A binder for the ubiquitin-conjugating enzyme E2-22 kDa of Drosophila melanogaster has to cover a chemically mixed surface. At this site, a helix bearing both nonpolar and polar side chains lies between loops that offer prolines, a methionine and several acidic groups. The problem is to bury the greasy parts without leaving charges and hydrogen-bonding groups cut off from water with no partner.

The target sequence: MANMAVSRIKREFKEVMRSEEIVQCSIKIELVNDSWTELRGEIAGPPDTPYEGGKFVLEIKVPETYPFNPPKVRFITRIWHPNISSVTGAICLDILKDNWAAAMTLRTVLLSLQALLAAAEPDDPQDAVVAYQFKDKYDLFLLTAKHWTNAYAGGPHTFPDCDSKIQRLRDMGIDEHEARAVLSKENWNLEKATEGLFS

The starting design, an 81-residue minibinder: MRMFDGPNGIEQYRRAERALAGALYVLWNARRLGARAALREMDRIFDDLERHAPTAEARRHVRRLGRGFRRLLRRRLARPR

Predicted structure:
Amino acid sequence: MANMAVSRIKREFKEVMRSEEIVQCSIKIELVNDSWTELRGEIAGPPDTPYEGGKFVLEIKVPETYPFNPPKVRFITRIWHPNISSVTGAICLDILKDNWAAAMTLRTVLLSLQALLAAAEPDDPQDAVVAYQFKDKYDLFLLTAKHWTNAYAGGPHTFPDCDSKIQRLRDMGIDEHEARAVLSKENWNLEKATEGLFS
Amino acid sequence: MRMFDGPNGIEQYRRAERALAGALYVLWNARRLGARAALREMDRIFDDLERHAPTAEARRHVRRLGRGFRRLLRRRLARPR
Repeated sequence: MANMAVSRIKREFKEVMRSEEIVQCSIKIELVNDSWTELRGEIAGPPDTPYEGGKFVLEIKVPETYPFNPPKVRFITRIWHPNISSVTGAICLDILKDNWAAAMTLRTVLLSLQALLAAAEPDDPQDAVVAYQFKDKYDLFLLTAKHWTNAYAGGPHTFPDCDSKIQRLRDMGIDEHEARAVLSKENWNLEKATEGLFS
Repeated sequence: MRMFDGPNGIEQYRRAERALAGALYVLWNARRLGARAALREMDRIFDDLERHAPTAEARRHVRRLGRGFRRLLRRRLARPR
């Protein structure tokens, strides 16, 4: 049943492992529990994006119908990006849906997601809050995305004011991840974030 | 990515994948390549992809993507670190 899917994934896995992107440490791929149908990918944030210095882990599930249907991919690492859910890691990318082609491979997917980090599509969003911020409050989008990259992906950019506001909410008993999400949504306005939490 | 669109088969898919890989390579290696070479190569990549876009919609998407990559490359080249 899944012999074609497994055969394709084995070949494509070797293709990624031998690529120049592995040598540059910009992508990675590995098996989960020695399964050829559940993989874990990793992509580096492109330079001079808010994701730079970050490593983003992907869950990749290969359907039995592969390669005629796309792999199911989501971000495990939390990320602030218009085309990726800040809550679930769900991805809005056409090649993972209706524009998948059987000739595409795991390498195609990893490179395309990396390109999505370099050039977002805010008019086709997965996360409307992030997309609005991207379009109307771009400096806050950059600050928030860099802060999330530092908090979740190992990125280098720190913002003490963000940390202070998160701590104030934590002192009130709010979980750190929830505090960050609410503050991010409310453009780091502590008063509005507090209202949203206790309304 | 609408740049993979159309009835073009394997050849268009491979061209688009090479373009993405090349564009990302230029971004990562911009300082080593030098500003003139990096900008010229980025232009070559997206001009070629645009010329081979199978539909007007794909061409518009390629232009938008190219503007994003060029903007990012210029920012990278302008920074001293």

The binder meets the target mainly through its first and third helices and its N-terminal loop. All structures and effects of changes described here are computed, not measured. Each step is compared with the baseline, meaning the best design up to that point.

Step 1 makes the change Tyr13Val in the binder's first helix, and it scores far above the starting design. Tyrosine and valine both rest against the target's Ala103 and Met104, so the partners alone don't explain the gain. A reasonable inference is that a compact nonpolar side chain fits against this loop more easily than a bulky ring. Val13 enters the baseline.

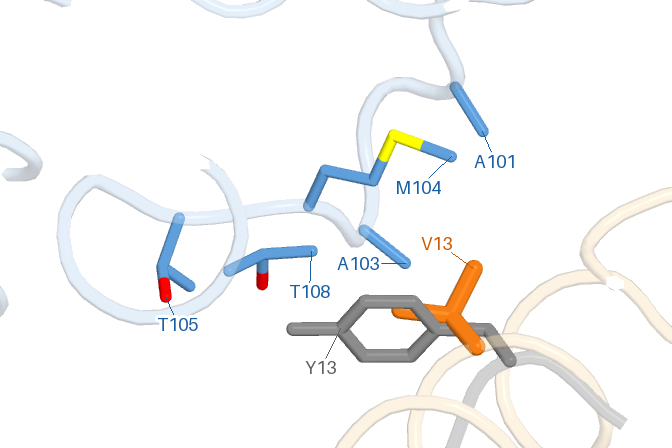
Tyr13Val beside target Ala103 and Met104, with the old side chain in gray, the new one in orange and target residues in blue. These views use one predicted model apiece and draw its polar contacts as dashes; the text counts only contacts that most of the models share.

Step 2 combines Phe4Trp, Asp5Phe and Leu24His, and scores far below the baseline. In the binder's N-terminal loop, Phe4 nestles against target Ile95, Met104 and Thr108, whereas tryptophan only grazes the first two. Phe5 picks up target Asp94 and Asn99. On the first helix, His24 keeps leucine's contact with target Gln114 and adds Cys25, Pro46 and Ala115. Lost packing at position 4 or a partly buried polar ring at 24 could be responsible, and none of the changes is kept.

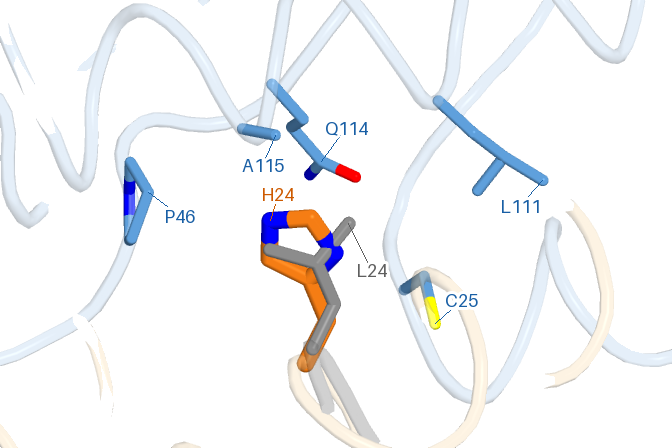
Leu24His among target Cys25, Pro46, Gln114 and Ala115.

Step 3 pairs Ala16Tyr with Arg18Glu and scores about level with the baseline. Neither of these first-helix positions had a steady partner before. Now Tyr16 leans on target Thr108, and Glu18 forms a salt bridge with target Arg107. The new contacts look sensible but bring no net benefit, perhaps because the binder's Met1 loses contacts at the same time. The baseline stands.

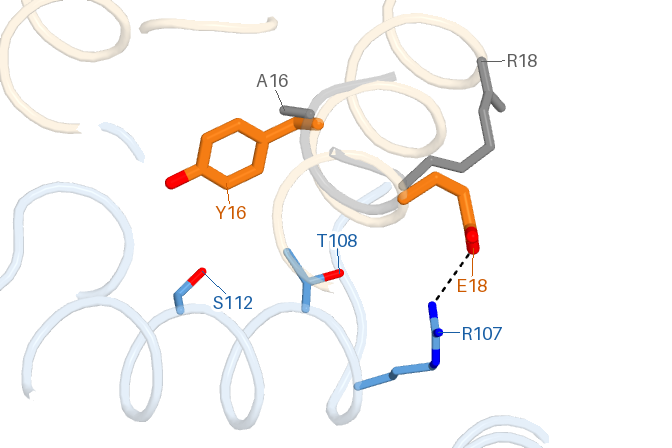
Ala16Tyr and Arg18Glu near target Arg107, Thr108 and Ser112.

With Glu17Thr and Arg18Glu, step 4 scores slightly above the baseline. The binder's Glu17 paired with target Arg107 but also sat near the like charge of target Glu15. Threonine still packs against target Thr108 and hydrogen-bonds to it, while Glu18 takes over the salt bridge. Moving the acid along by one position may preserve the attraction while easing the repulsion. Both changes carry forward.

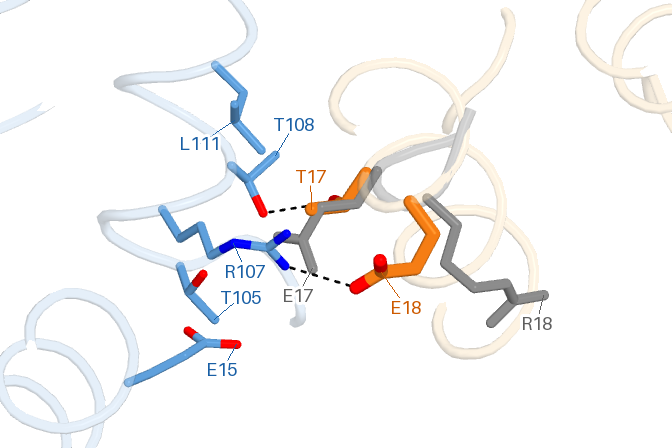
Glu17Thr and Arg18Glu with target Glu15, Arg107 and Thr108.

Step 5 brings Ile10Pro, Ala16Tyr and Arg31His to the first helix, and the result scores slightly above the baseline. Pro10 touches target Ala103 as isoleucine did, Tyr16 brushes target Ser112, and position 31 has no steady partner before or after. Proline can suit the beginning of a helix, but the contacts offer no clear cause for the gain. All three changes join the baseline.

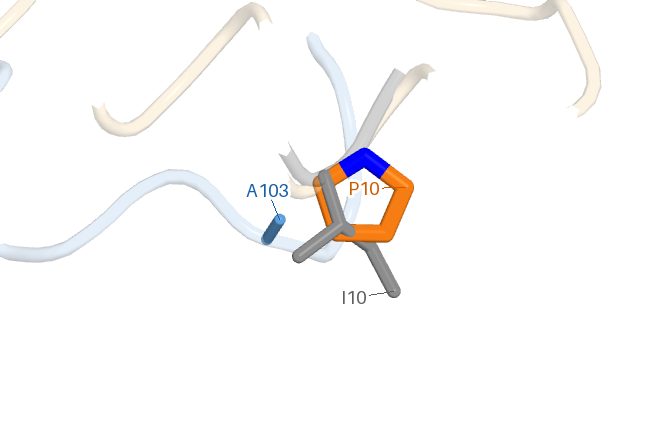
Ile10Pro next to target Ala103.

Step 6, Leu24Met with Arg75Gly, scores about the same as the baseline. Methionine retains leucine's contact with target Gln114 and also reaches Pro46. In the binder's third helix, Arg75 only skimmed target Asp48 and Tyr138, and glycine still skims Asp48. Exchanging similar nonpolar residues and trimming a marginal side chain seem to matter little together, and neither change is adopted.

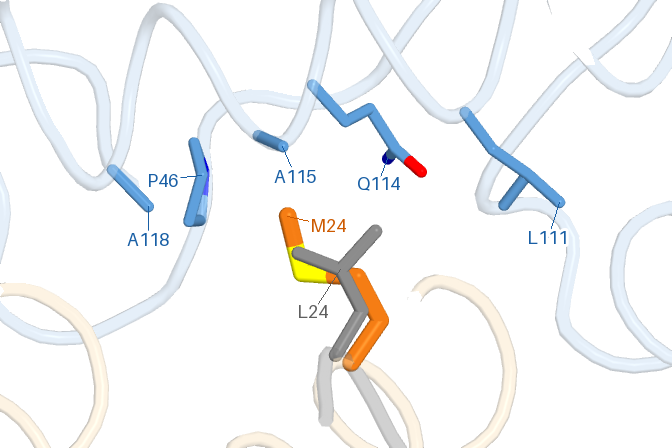
Leu24Met near target Pro46 and Gln114.

In step 7, Leu20Met and Trp28Ile together score below the baseline. The binder's Leu20 sits snugly on Leu111, Ser112 and Ala115 of the target helix, which methionine hardly engages. Trp28, further along the first helix, spreads across target Ser26, Ala44, Gly45, Pro46, Pro47 and Gln114, while isoleucine reaches only Cys25 and Pro47. Packing thins at both positions, so either could explain the drop. The pair is set aside.

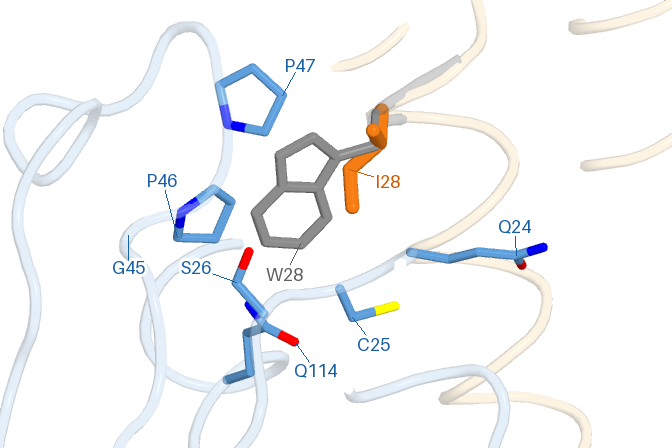
Trp28Ile with target Cys25, Ser26, Pro46, Pro47 and Gln114.

Step 8 makes Phe69Val and Arg76Tyr in the third helix and scores on a par with the baseline. Phe69 covered target Ala115, Ala118 and Ala119, whereas valine just reaches the last. Tyr76 lies against target Pro47 and Asp48 as arginine did, but cannot form the salt bridge. These losses may be minor, or offset by new contacts from the first helix. The baseline is unchanged.

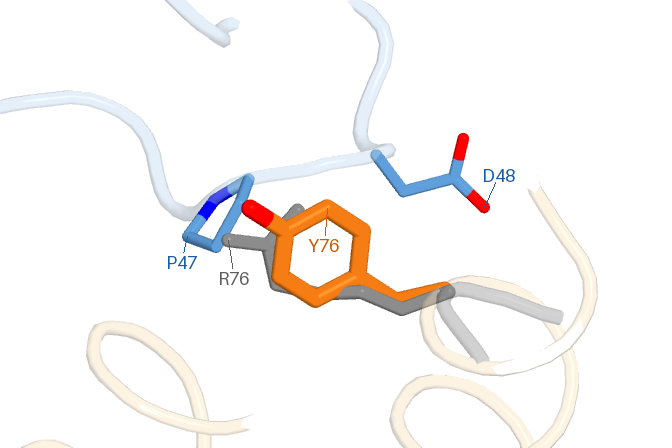
Arg76Tyr beside target Pro47 and Asp48.

Step 9 is the single change Trp28Glu, which scores below the baseline. Tryptophan's broad contact with the target's Ala44 to Pro47 stretch, Ser26 and Gln114 shrinks to a faint touch on Pro47. Here the loss can be assigned to position 28. Flat aromatic rings stack well on prolines and peptide backbone, and a small, strongly hydrated carboxylate is probably a poor substitute. Trp28 stays.

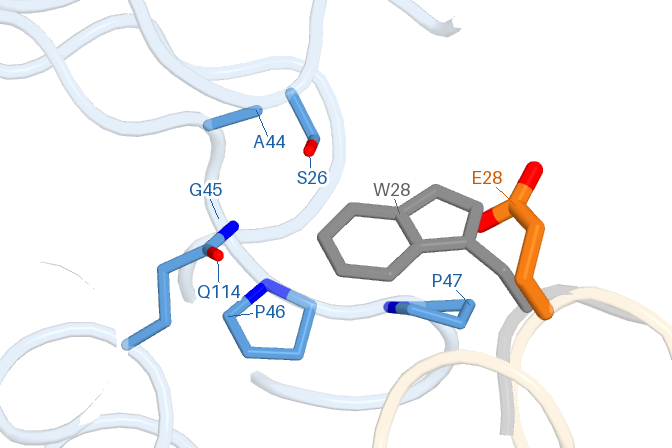
Trp28Glu facing target Ser26, Ala44 to Pro47, and Gln114.

Val13Ala and Glu18Arg make up step 10, which scores roughly even with the baseline. Alanine holds on to target Ala103 but loses Met104, and Arg18 gives up the salt bridge to target Arg107. This suggests that position 13 tolerates a smaller residue. It also agrees with step 3 that the bridge adds little, as is common for ion pairs exposed to water. Neither change is retained.

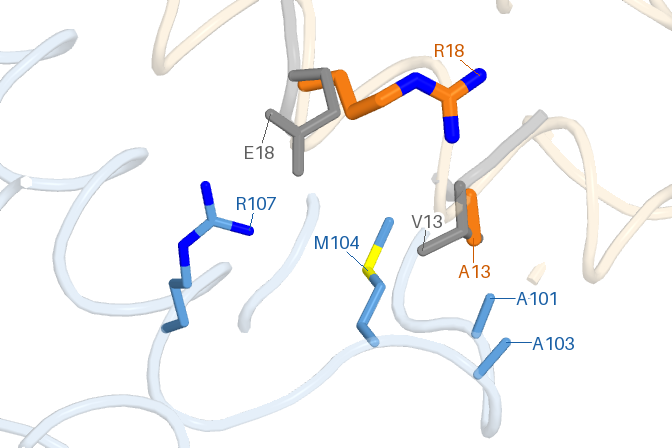
Val13Ala and Glu18Arg with target Ala103, Met104 and Arg107.

Step 11 combines Arg2Lys, Trp28Val and Arg75Met, scoring below the baseline. Lys2 trades a hydrogen bond to the backbone of target Trp100 for contact with Asp98, and Met75 loses arginine's light touch on the target. Of tryptophan's partners, Val28 keeps only target Pro47. Given step 9, the missing ring is the likeliest cause, although this variant does not isolate it. The changes are dropped.

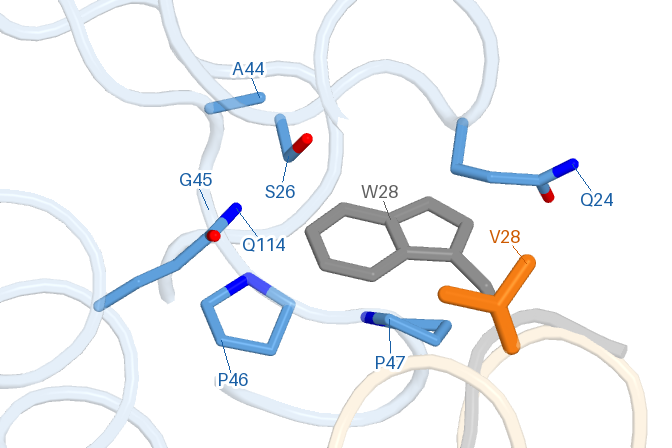
Trp28Val near target Ser26, Pro46, Pro47 and Gln114.

With Met3Gln and Leu20Ile, step 12 scores slightly below the baseline. The binder's position 3 loses its backbone hydrogen bond to target Asn99 and settles against Ile95. Ile20 still meets target Leu111 and Ala115 but no longer Ser112. Branching closer to the backbone may make isoleucine a less exact fit, though the binder's rearranged N-terminal contacts could also matter. Met3 and Leu20 remain.

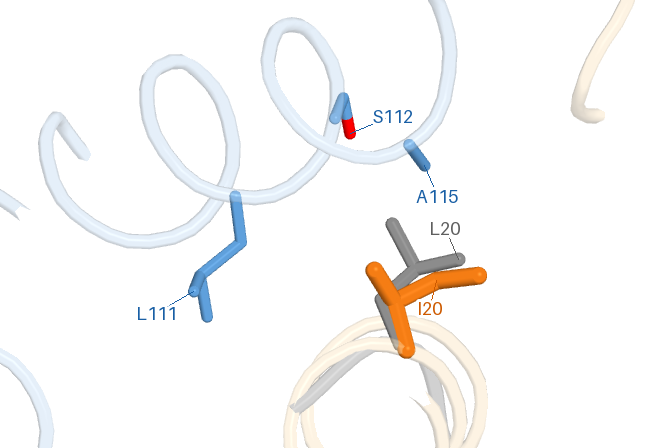
Leu20Ile against target Leu111, Ser112 and Ala115.

Step 13 introduces Leu72His in the third helix and scores about level with the baseline. Leucine lies against target Asp48, Thr49 and Ala118. Histidine keeps the packing on the latter two and hydrogen-bonds to the backbone of Pro47, Asp48 and Ala118. Those bonds may just repay the cost of taking a polar ring out of water. The baseline keeps leucine.

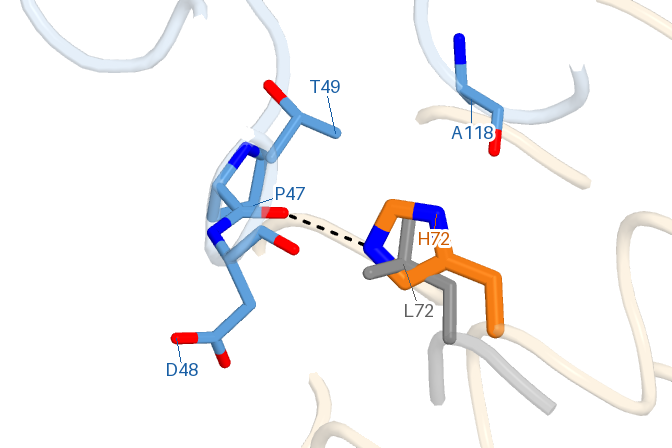
Leu72His among target Pro47, Asp48, Thr49 and Ala118.

In step 14, Val13Ala, Trp28Arg and Arg76Ile score much the same as the baseline. Ala13 again loses target Met104, and Ile76 stays on target Pro47 and Asp48 without the salt bridge. Arg28 lies along target Cys25 and Pro47 and hydrogen-bonds to the backbone of Gln24. Its length and flat, hydrogen-bonding tip may replace tryptophan in a way that isoleucine, valine and glutamate cannot, though the accompanying changes blur the comparison. None carries forward.

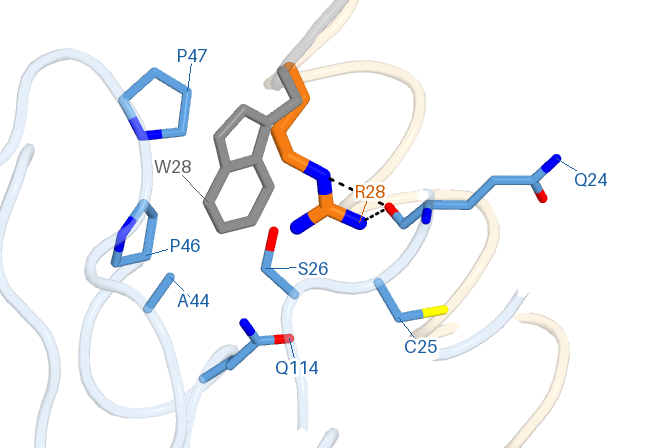
Trp28Arg with target Gln24, Cys25 and Pro47.

Step 15 makes Val13Phe, Ala21Ser and His61Tyr, and the design scores below the baseline. Phe13 adds target Thr105 and Thr108 to valine's partners, while the binder's Pro10 loses target Ala103. Ser21 turns a glancing contact with target Glu21 into a hydrogen bond, and position 61 shifts its faint touch from target Asp94 to Leu93. A ring crowding position 13 would agree with step 1, but the other changes may contribute. The baseline holds.

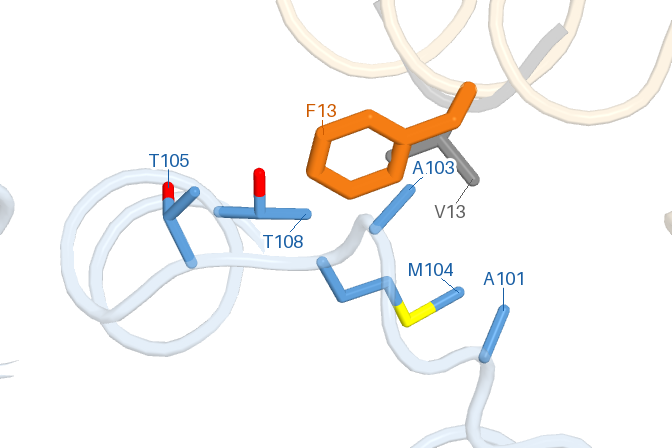
Val13Phe beside target Ala103, Met104, Thr105 and Thr108.

Step 16, Leu72Tyr alone, scores below the baseline. Tyrosine keeps leucine's contacts with target Asp48, Thr49 and Ala118 and extends to Pro50. Meanwhile, the binder's Arg79 loses its salt bridge to target Asp48, and its Glu57 comes near the like charge of target Asp94. Since the smaller histidine is tolerated, tyrosine may be large enough to nudge the third helix out of place. Leu72 is retained.

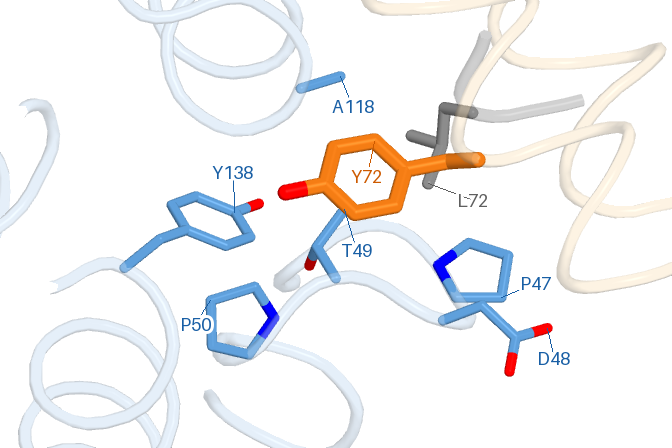
Leu72Tyr with target Asp48, Thr49, Pro50 and Ala118.

The best design overall is the baseline set in step 5, carrying Ile10Pro, Tyr13Val, Ala16Tyr, Glu17Thr, Arg18Glu and Arg31His. It scores far above the starting design, and its interface is predicted with confidence.

Its sequence: MRMFDGPNGPEQVRRYTEALAGALYVLWNAHRLGARAALREMDRIFDDLERHAPTAEARRHVRRLGRGFRRLLRRRLARPR

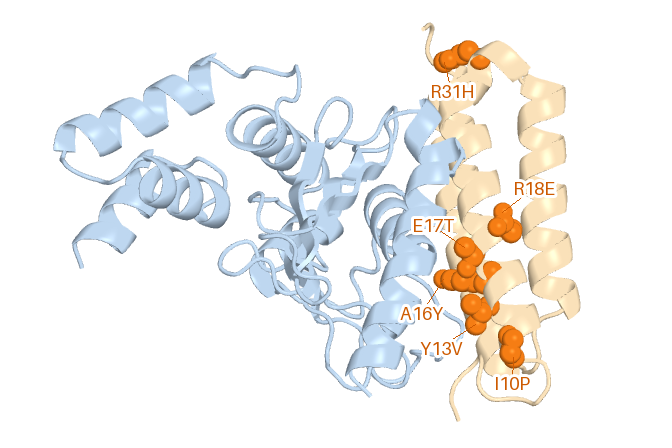
The whole final complex, with the target in pale blue, the binder in pale orange and side chains that differ from the start as orange spheres.

Against this target, the predictions favor side chains sized to each patch. The clearest preference is for a small nonpolar residue at binder position 13, facing target Ala103 and Met104: valine suits it, and alanine appears tolerated. Position 28 favors tryptophan spread over the target's Ala44 to Pro47 stretch, with arginine a possible alternative. Position 72 takes a medium-sized residue, leucine or histidine, against target Thr49 and Ala118.

More tentatively, because the evidence comes from combined changes, the predictions favor Leu20 on the target helix, Thr17 against target Thr108, Phe4 by target Met104, and leucine or methionine at position 24. Salt bridges to target Arg107, Glu121 and Asp48 surround this core, although those from binder positions 18 and 76 appear dispensable.

For predicted binding, the things to avoid are aromatic rings at 13, short branched or acidic residues at 28, tyrosine at 72, and the combination of Trp4, Phe5 and His24. Touching more of the target is no guarantee of a better fit.